# Mutating a minibinder against a PepSY domain protein

The target was a PepSY domain-containing protein from Rhodospirillales, possibly a single domain of a longer chain. Its binding site consisted of one face of a helix, together with nearby loops and a strand.

Target sequence: MTGRILRCATLALCGALMALPAAGPARADDDDCRGGGISRAQAIQIARSLGMVRVQEVECDDDEWEVEGRDPAGREMEVEIDRRTGRVIEVERD

The starting design was an 85-residue minibinder: QEYPFASPKGRKFAKQLKEAVEAILASDIKDRELFFIVLGNVFEYLFKKYGLSEEEQQYFYSYFYRKAKESGNYNLAYALEKLLQ

In silico complex, binder last:
């Protein structure tokens, strides 16, 4: 039993992926965090270490990873991460 | 000496930090660089949440460094040593 990720919240993720890429022009699937530093997968792991159990959106804006998702109570949360260092800049919770 | 700042706030902080560190260890992160980042982020987040001074922060880094060495958790001890610098 892995008490850290108890929630079965990820069953319907495939449909959401198709909708996201169609929303923007050529940059819809592109991350602006090119040029080294923290990878997308590492940013997700950092957000999970701070309590995000369901990742819903991952964006990179120049110098920051922005990982949006839900906490164990189902509340929306967002984690902003310095792309070069992996240091968390802010954690917002609703 | 579990709670060097014998206040209710200090005790709550220490308990939350211990629980978070234990959760990180249980997640068995193999990427050493990511482990350092995750550990540092948790310490910094909790230090900010509870408003710890630099002196208090140094004390807790040193405290957990010593506990990690005593328990033979050398990956944790190494990470904490780097964060102390």

All structures here were computed, and every outcome reflects a model's assessment of the interface rather than a measurement. In each round, a script mutated the best binder so far, called the parent sequence, and the variant was compared with that parent.

At the start, the binder's second helix lay across the site. Its Leu34, Ile37 and Val38 rested on the target's helix around Ile46, while its Asn41 and Tyr45 reached the target's stretch from Gly86 to Arg93.

Round 1. Ala23 to Tyr changed a residue in the binder's first helix that only grazed the target's Arg4. The model said the interface was about as strong as before, so the parent was kept. The tyrosine hydrogen-bonded to the backbone of the target's Arg48 and lay against Arg48 and Ser49. However, the pose shifted and the binder's Asp31 lost its hydrogen bond to the target's Gln42, so gains and losses may have cancelled.

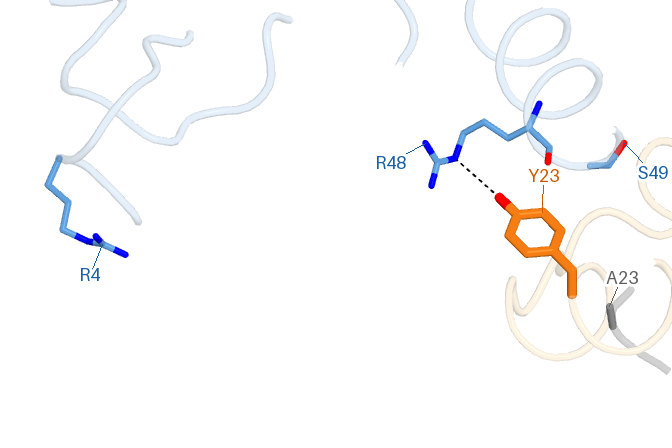
Ala23 to Tyr near the target's Arg4, Arg48 and Ser49, with the old side chain in gray, the new one in orange and target residues in blue. Each close-up shows one of several predicted models, with close polar atoms joined by dashes; the text counts only contacts that most of the models share.

Round 2. Ala26 to Ser, in the first helix, came with Asp31 to Leu, in the following loop. The alanine had brushed the target's Arg4, and the aspartate had hydrogen-bonded to its Gln42. The pair appeared to impair predicted binding severely and was dropped. The model could not place the variant with confidence. Leucine's side chain cannot make the aspartate's hydrogen bond, but neither mutation was tested alone.

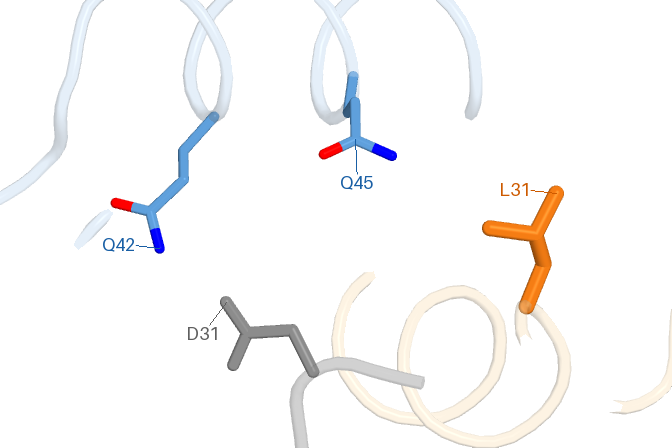
Asp31 to Leu by the target's Gln42 and Gln45, with the variant laid onto the parent's pose.

Round 3. Leu34 to Phe replaced a second-helix residue that sat against the target's Gln42, Gln45 and Ile46. Once it was made, the binder was predicted to grip far more tightly, and this became the parent sequence. Phenylalanine kept those neighbors and also reached the target's Ile38. The broader ring probably covered this patch better, although the pose also moved, separating the binder's Asp31 from the target's Gln42 and loosening the binder's Val38 from the target's Ile46.

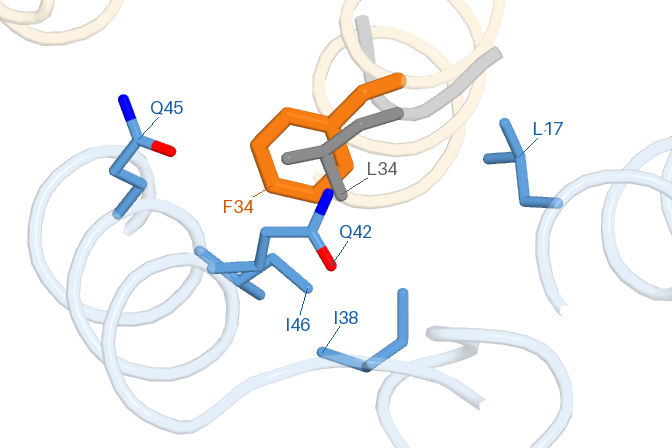
Leu34 to Phe among the target's Ile38, Gln42, Gln45 and Ile46, with the old binder laid onto the new pose.

Round 4. Ile29 to Val shortened a loop residue that lightly touched the target's Gln45. Owing to this mutation, the modelled complex weakened, and isoleucine stayed. Valine made the same faint contact in a shifted pose, so the contacts offered little explanation. Isoleucine's extra carbon may have helped to position the loop.

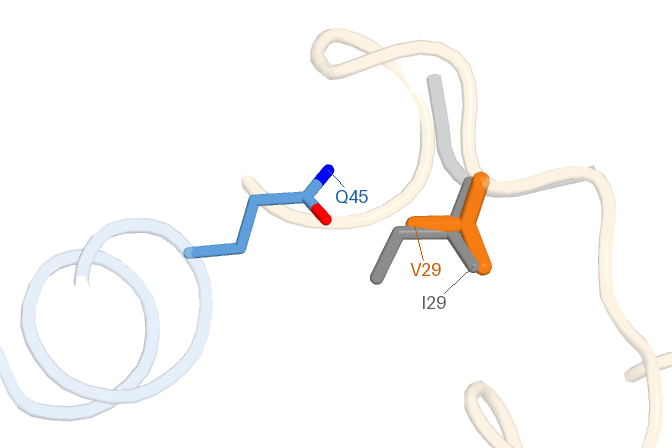
Ile29 to Val beside the target's Gln45.

Round 5. Phe36 to Leu, in the second helix, was paired with Gln58 to Arg, in the third. Neither original residue had a steady contact with the target. Under these mutations, predicted affinity moved downward, and both were discarded. The new residues made no lasting contact either, but the binder shifted. Its Phe13 and Gln16 met the target's Leu6, and its Phe35 met Leu17, while its Tyr45 left the target's Leu50. Those contacts outside the site apparently did not make up for the disturbance within it.

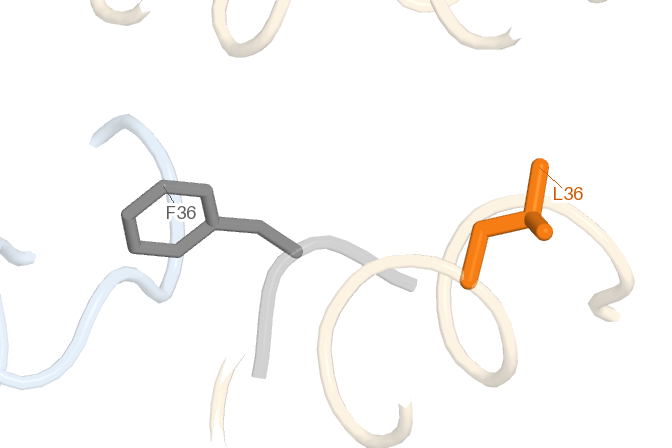
Phe36 to Leu, with the old binder laid onto the new pose and no target residue close enough to draw.

Round 6. Asp31 to Ala was combined with Glu44 to Asp. By now Asp31 had no stable partner, whereas Glu44, in the second helix, formed a salt bridge with the target's Arg87. The model said the interface was much weaker, and the parent stood. No reliable pose emerged. Aspartate keeps the charge but has a shorter reach, which could have broken the bridge, though Asp31 was also changed in the failed pair of round 2 and may have mattered too.

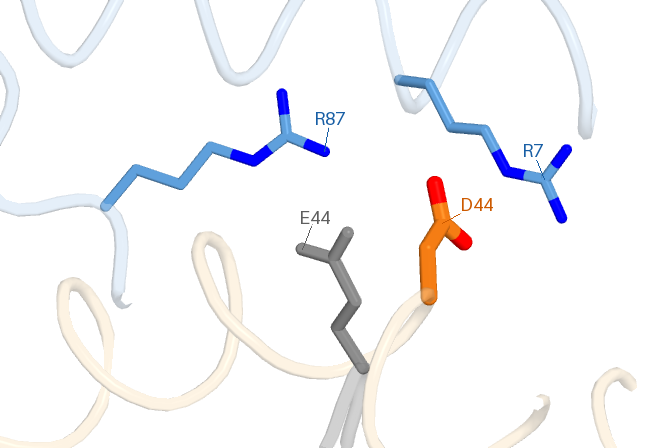
Glu44 to Asp near the target's Arg7 and Arg87, with the variant laid onto the parent's pose.

Round 7. Glu54 to Arg reversed a charge in the third helix, at a position with no consistent target contact. It appeared to impair modelled binding greatly and was not kept. The pose moved, but the arginine found no steady partner either, leaving the loss unexplained by contacts.

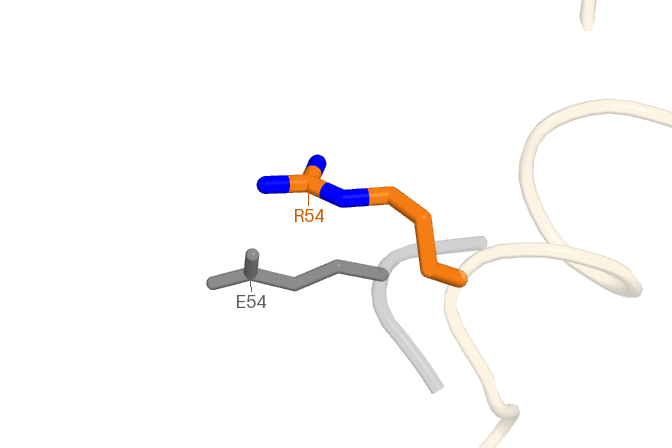
Glu54 to Arg, with the old binder laid onto the new pose and no target residue within drawing range.

Round 8. Ile29 to Tyr put an aromatic ring at the loop position that skimmed the target's Gln45. With it, the binder was expected to grip far more loosely, and isoleucine was again retained. The variant could not be docked with any certainty. Since both a smaller and a larger residue had fared worse, the loop may have needed something close to isoleucine's shape.

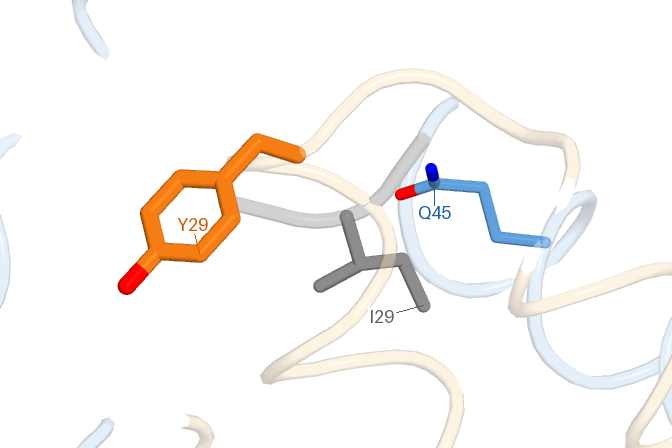
Ile29 to Tyr by the target's Gln45, with the variant laid onto the parent's pose.

Round 9. Val21 to Tyr and Ala23 to Arg changed first-helix residues that had no steady hold on the target in this parent. Owing to the pair, the computed complex strengthened greatly, and both entered the parent sequence. In a shifted pose, Arg23 hydrogen-bonded to the backbone of the target's Arg48 and Ser49, while Tyr21 made no regular contact. Arginine suits the exposed carbonyl oxygens at the end of a helix, making it the more obvious contributor, but the two mutations were not separated.

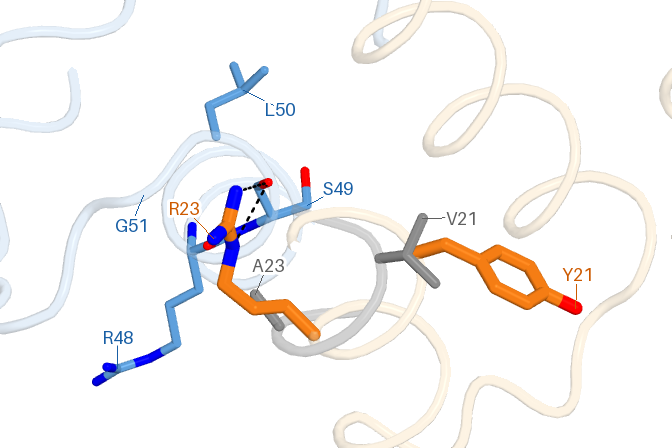
Val21 to Tyr and Ala23 to Arg, shown with the target's Arg48, Ser49, Leu50 and Gly51.

Round 10. Val42 to Ala trimmed a second-helix residue that rested on the target's Ser49. Under this mutation, predicted affinity fell sharply, so valine remained. Alanine only just reached the target's Leu50, and the binder's Arg23 lost its bond to the backbone of the target's Arg48. Valine's branched side chain probably filled space against the target's helix that a methyl group left open.

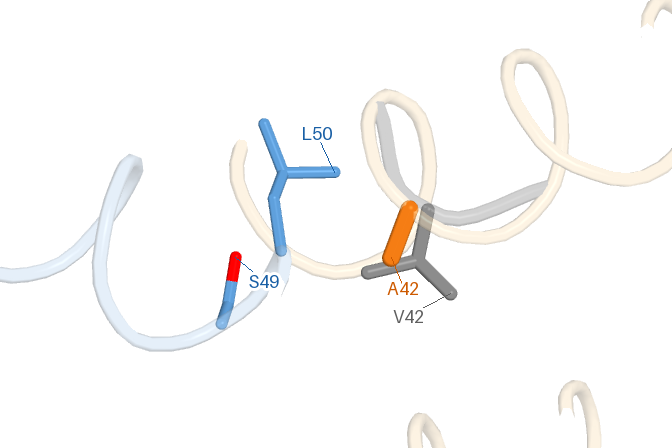
Val42 to Ala next to the target's Ser49 and Leu50.

Round 11. Val38 to Lys came with Val42 to Ser, both in the second helix. Val38 had lightly contacted the target's Ile46 and Ser49, and Val42 had leaned on Ser49. The model said the interface was far weaker, and the pair was rejected. It found no convincing pose. A charged and a polar side chain were likely poor matches for the greasy surface around the target's Ile46 and Leu50, though their separate costs were unknown.

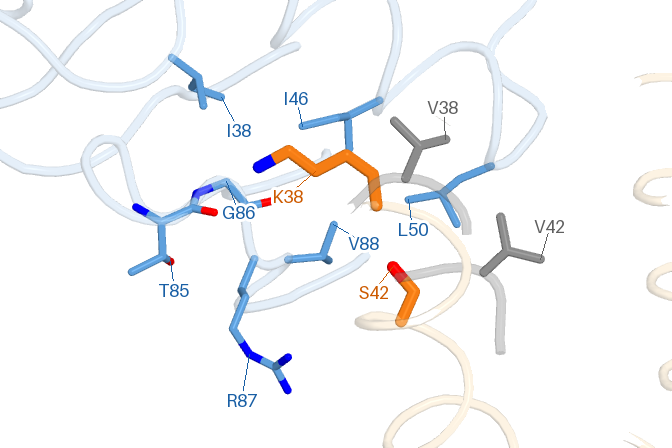
Val38 to Lys and Val42 to Ser near the target's Ile46, Leu50 and Val88, with the variant laid onto the parent's pose.

Round 12. Asn41 to Ile replaced a second-helix residue that hydrogen-bonded to the backbone of the target's Gly86 and Val88 and nestled against Arg87 and Val88. This appeared to damage predicted binding badly, and asparagine stayed. Isoleucine lay against the target's Ile46, Leu50, Gly86 and Val88, but the hydrogen bonds were gone. The binder's Ile37 also left the target's Gly86, and its Lys49 approached the like-charged Arg93 of the target. Nonpolar contact seemed a poor substitute for pairing with exposed backbone.

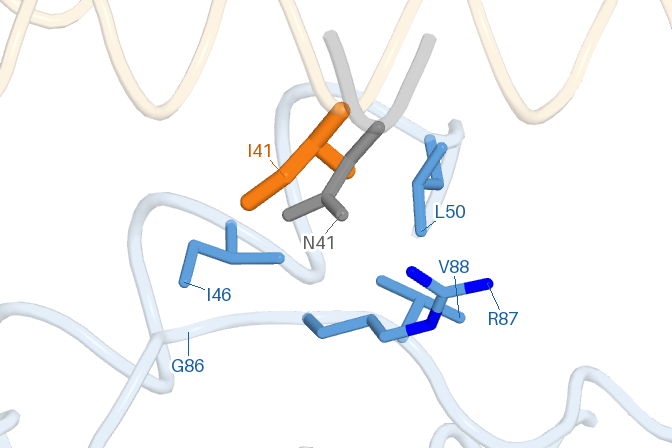
Asn41 to Ile among the target's Ile46, Leu50, Gly86, Arg87 and Val88.

Round 13. Ala20 to Ser and Arg23 to Lys both altered the first helix. The alanine had grazed the target's Ser49, and the arginine had bonded to the backbone of Arg48 and Ser49. Once both were made, the binder was predicted to grip more loosely, so the parent was unchanged. The pose shifted, with serine still grazing Ser49 and lysine merely brushing the target's Arg48 and Gly51. The lost bonds suggested that positive charge alone could not replace arginine's forked tip, although the serine may have contributed.

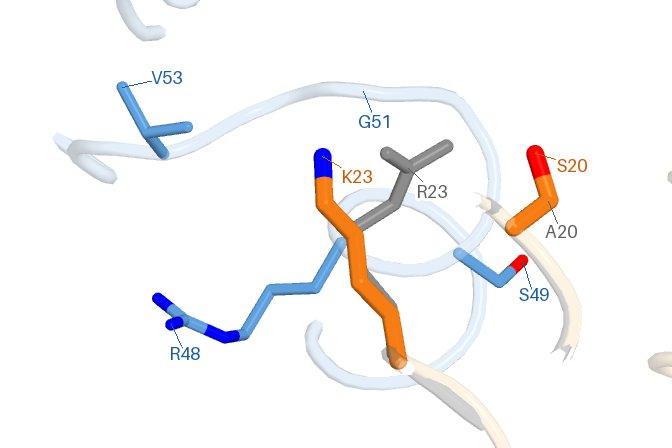
Ala20 to Ser and Arg23 to Lys near the target's Arg48, Ser49 and Gly51, with the old binder laid onto the new pose.

Round 14. Tyr45 to Phe removed the hydroxyl from a second-helix residue that lay on the target's Leu50 and Val91 and hydrogen-bonded to its Arg93. Owing to this mutation, the modelled complex weakened, and tyrosine was kept. Phenylalanine preserved the nonpolar contacts but lacked the hydrogen bond, which was the likely cost.

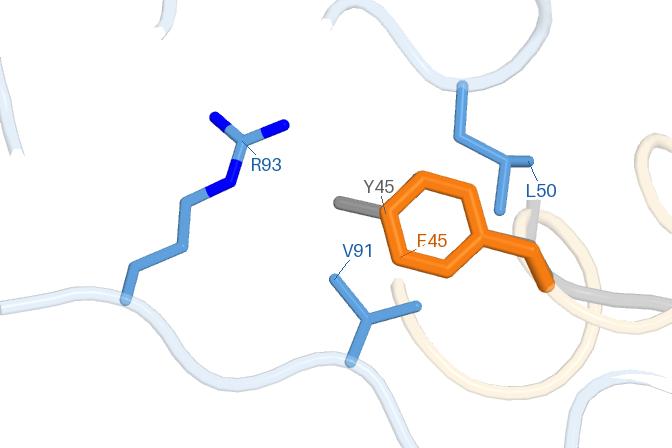
Tyr45 to Phe beside the target's Leu50, Val91 and Arg93.

Round 15. Phe34 to His put a smaller, more polar ring where phenylalanine had covered the target's Gln42, Gln45 and Ile46. Under it, predicted affinity moved upward, and the variant became the parent sequence. Histidine rested only on Gln42, and the pose changed. The binder's Arg23 settled against the target's Ser49 and Gly51, and its Ile29 against Gln45. Meanwhile, its Arg23 and Asn41 lost their bonds to the target's Arg48 and Val88, respectively, and its Ile37 left the target's Gly86. The gain may have come from how the whole binder sat.

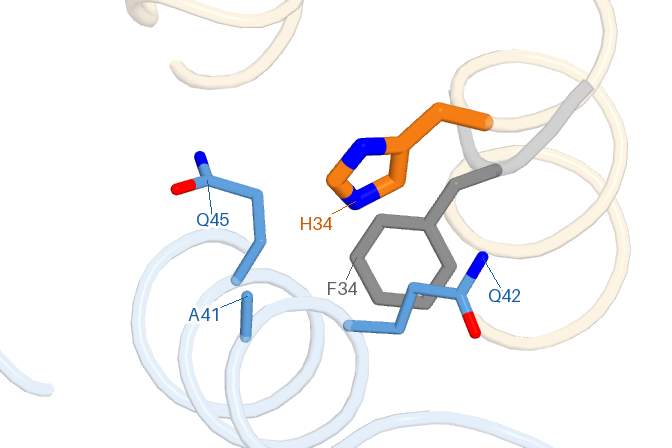
Phe34 to His near the target's Ala41, Gln42 and Gln45, with the old binder laid onto the new pose.

Round 16. His34 to Trp enlarged the ring that rested on the target's Gln42. The model said the interface weakened, and histidine remained. Tryptophan reached the target's Ile38, Gln42 and Ile46 and hydrogen-bonded to Gln45, and the contacts lost in round 15 returned. But in the shifted pose, the binder's Ile37 came off the target's Gln42, and its Val38 came off Gln45 and Ile46. The bulky ring may have made its own contacts at its neighbors' expense.

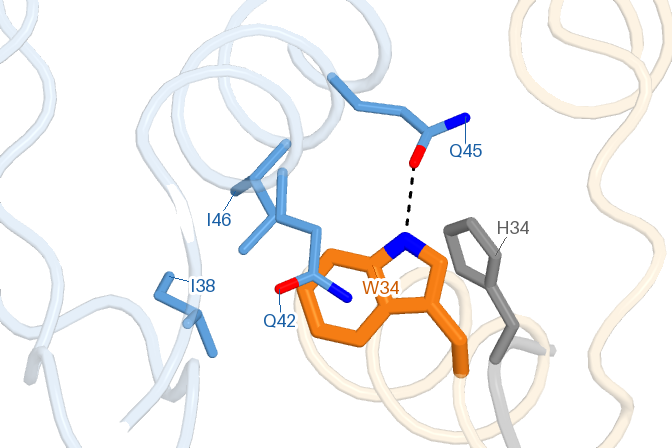
His34 to Trp among the target's Ile38, Gln42, Gln45 and Ile46, with the old binder laid onto the new pose.

Round 17. Glu33 to Gly removed a second-helix side chain that had no steady target contact. It appeared to have essentially no effect on predicted binding, and the parent was retained. Glycine made no lasting contact either, consistent with a position that contributed little to the interface.

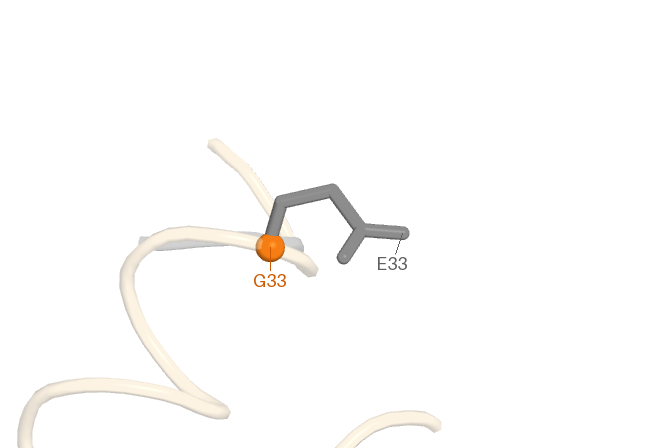
Glu33 to Gly, with no target residue near enough to draw.

The best design was the one from round 15, carrying Val21 to Tyr, Ala23 to Arg and Leu34 to His, the last by way of phenylalanine. Its interface was modelled with confidence and predicted to be far stronger than the starting one.

Final sequence: QEYPFASPKGRKFAKQLKEAYERILASDIKDREHFFIVLGNVFEYLFKKYGLSEEEQQYFYSYFYRKAKESGNYNLAYALEKLLQ

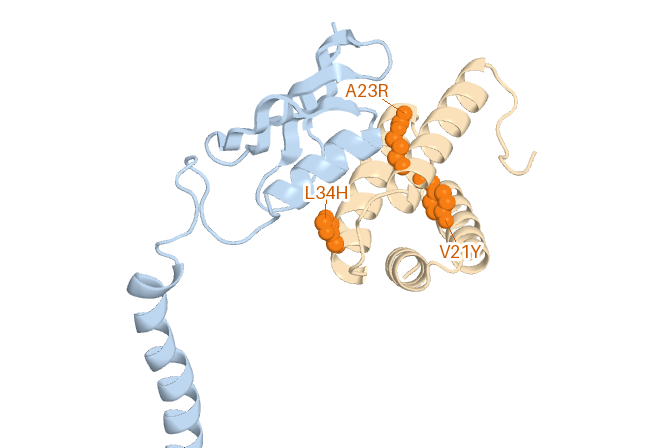
The final complex, with the target in pale blue, the binder in pale orange and side chains that differ from the start as orange spheres.

For this target, the predictions favored a binder helix with nonpolar side chains along the target's helix. In the final model, the binder's Ile37 lay on the target's Gln42, Val38 on Gln45 and Ile46, and Val42 on Ile46, Ser49 and Leu50. From outside that helix, the binder's Ile24 met the target's Ser49 and its Ile29 met Gln45. Binder position 34 did best with a modest ring against the target's Gln42. Position 45 preferred tyrosine, lying over the target's Leu50, Val88 and Val91, although its earlier bond to Arg93 was absent from the final pose.

The predictions also favored hydrogen bonds to the target's exposed backbone. The binder's Asn41 finally bonded to the target's loop at Thr85, Gly86 and Arg87, and its Arg23, gained alongside Tyr21, bonded to the target's Ser49.

They argued against shrinking the binder's Val42, making its Asn41 nonpolar, resizing its Ile29 or putting tryptophan at 34. With less certainty, because the mutations came in pairs, they disfavored charged or polar residues at 38 and 42, lysine at 23 and a shorter acid at 44. Positions without target contacts also called for care: the binder tolerated glycine at 33, but arginine at 54 carried a large predicted cost.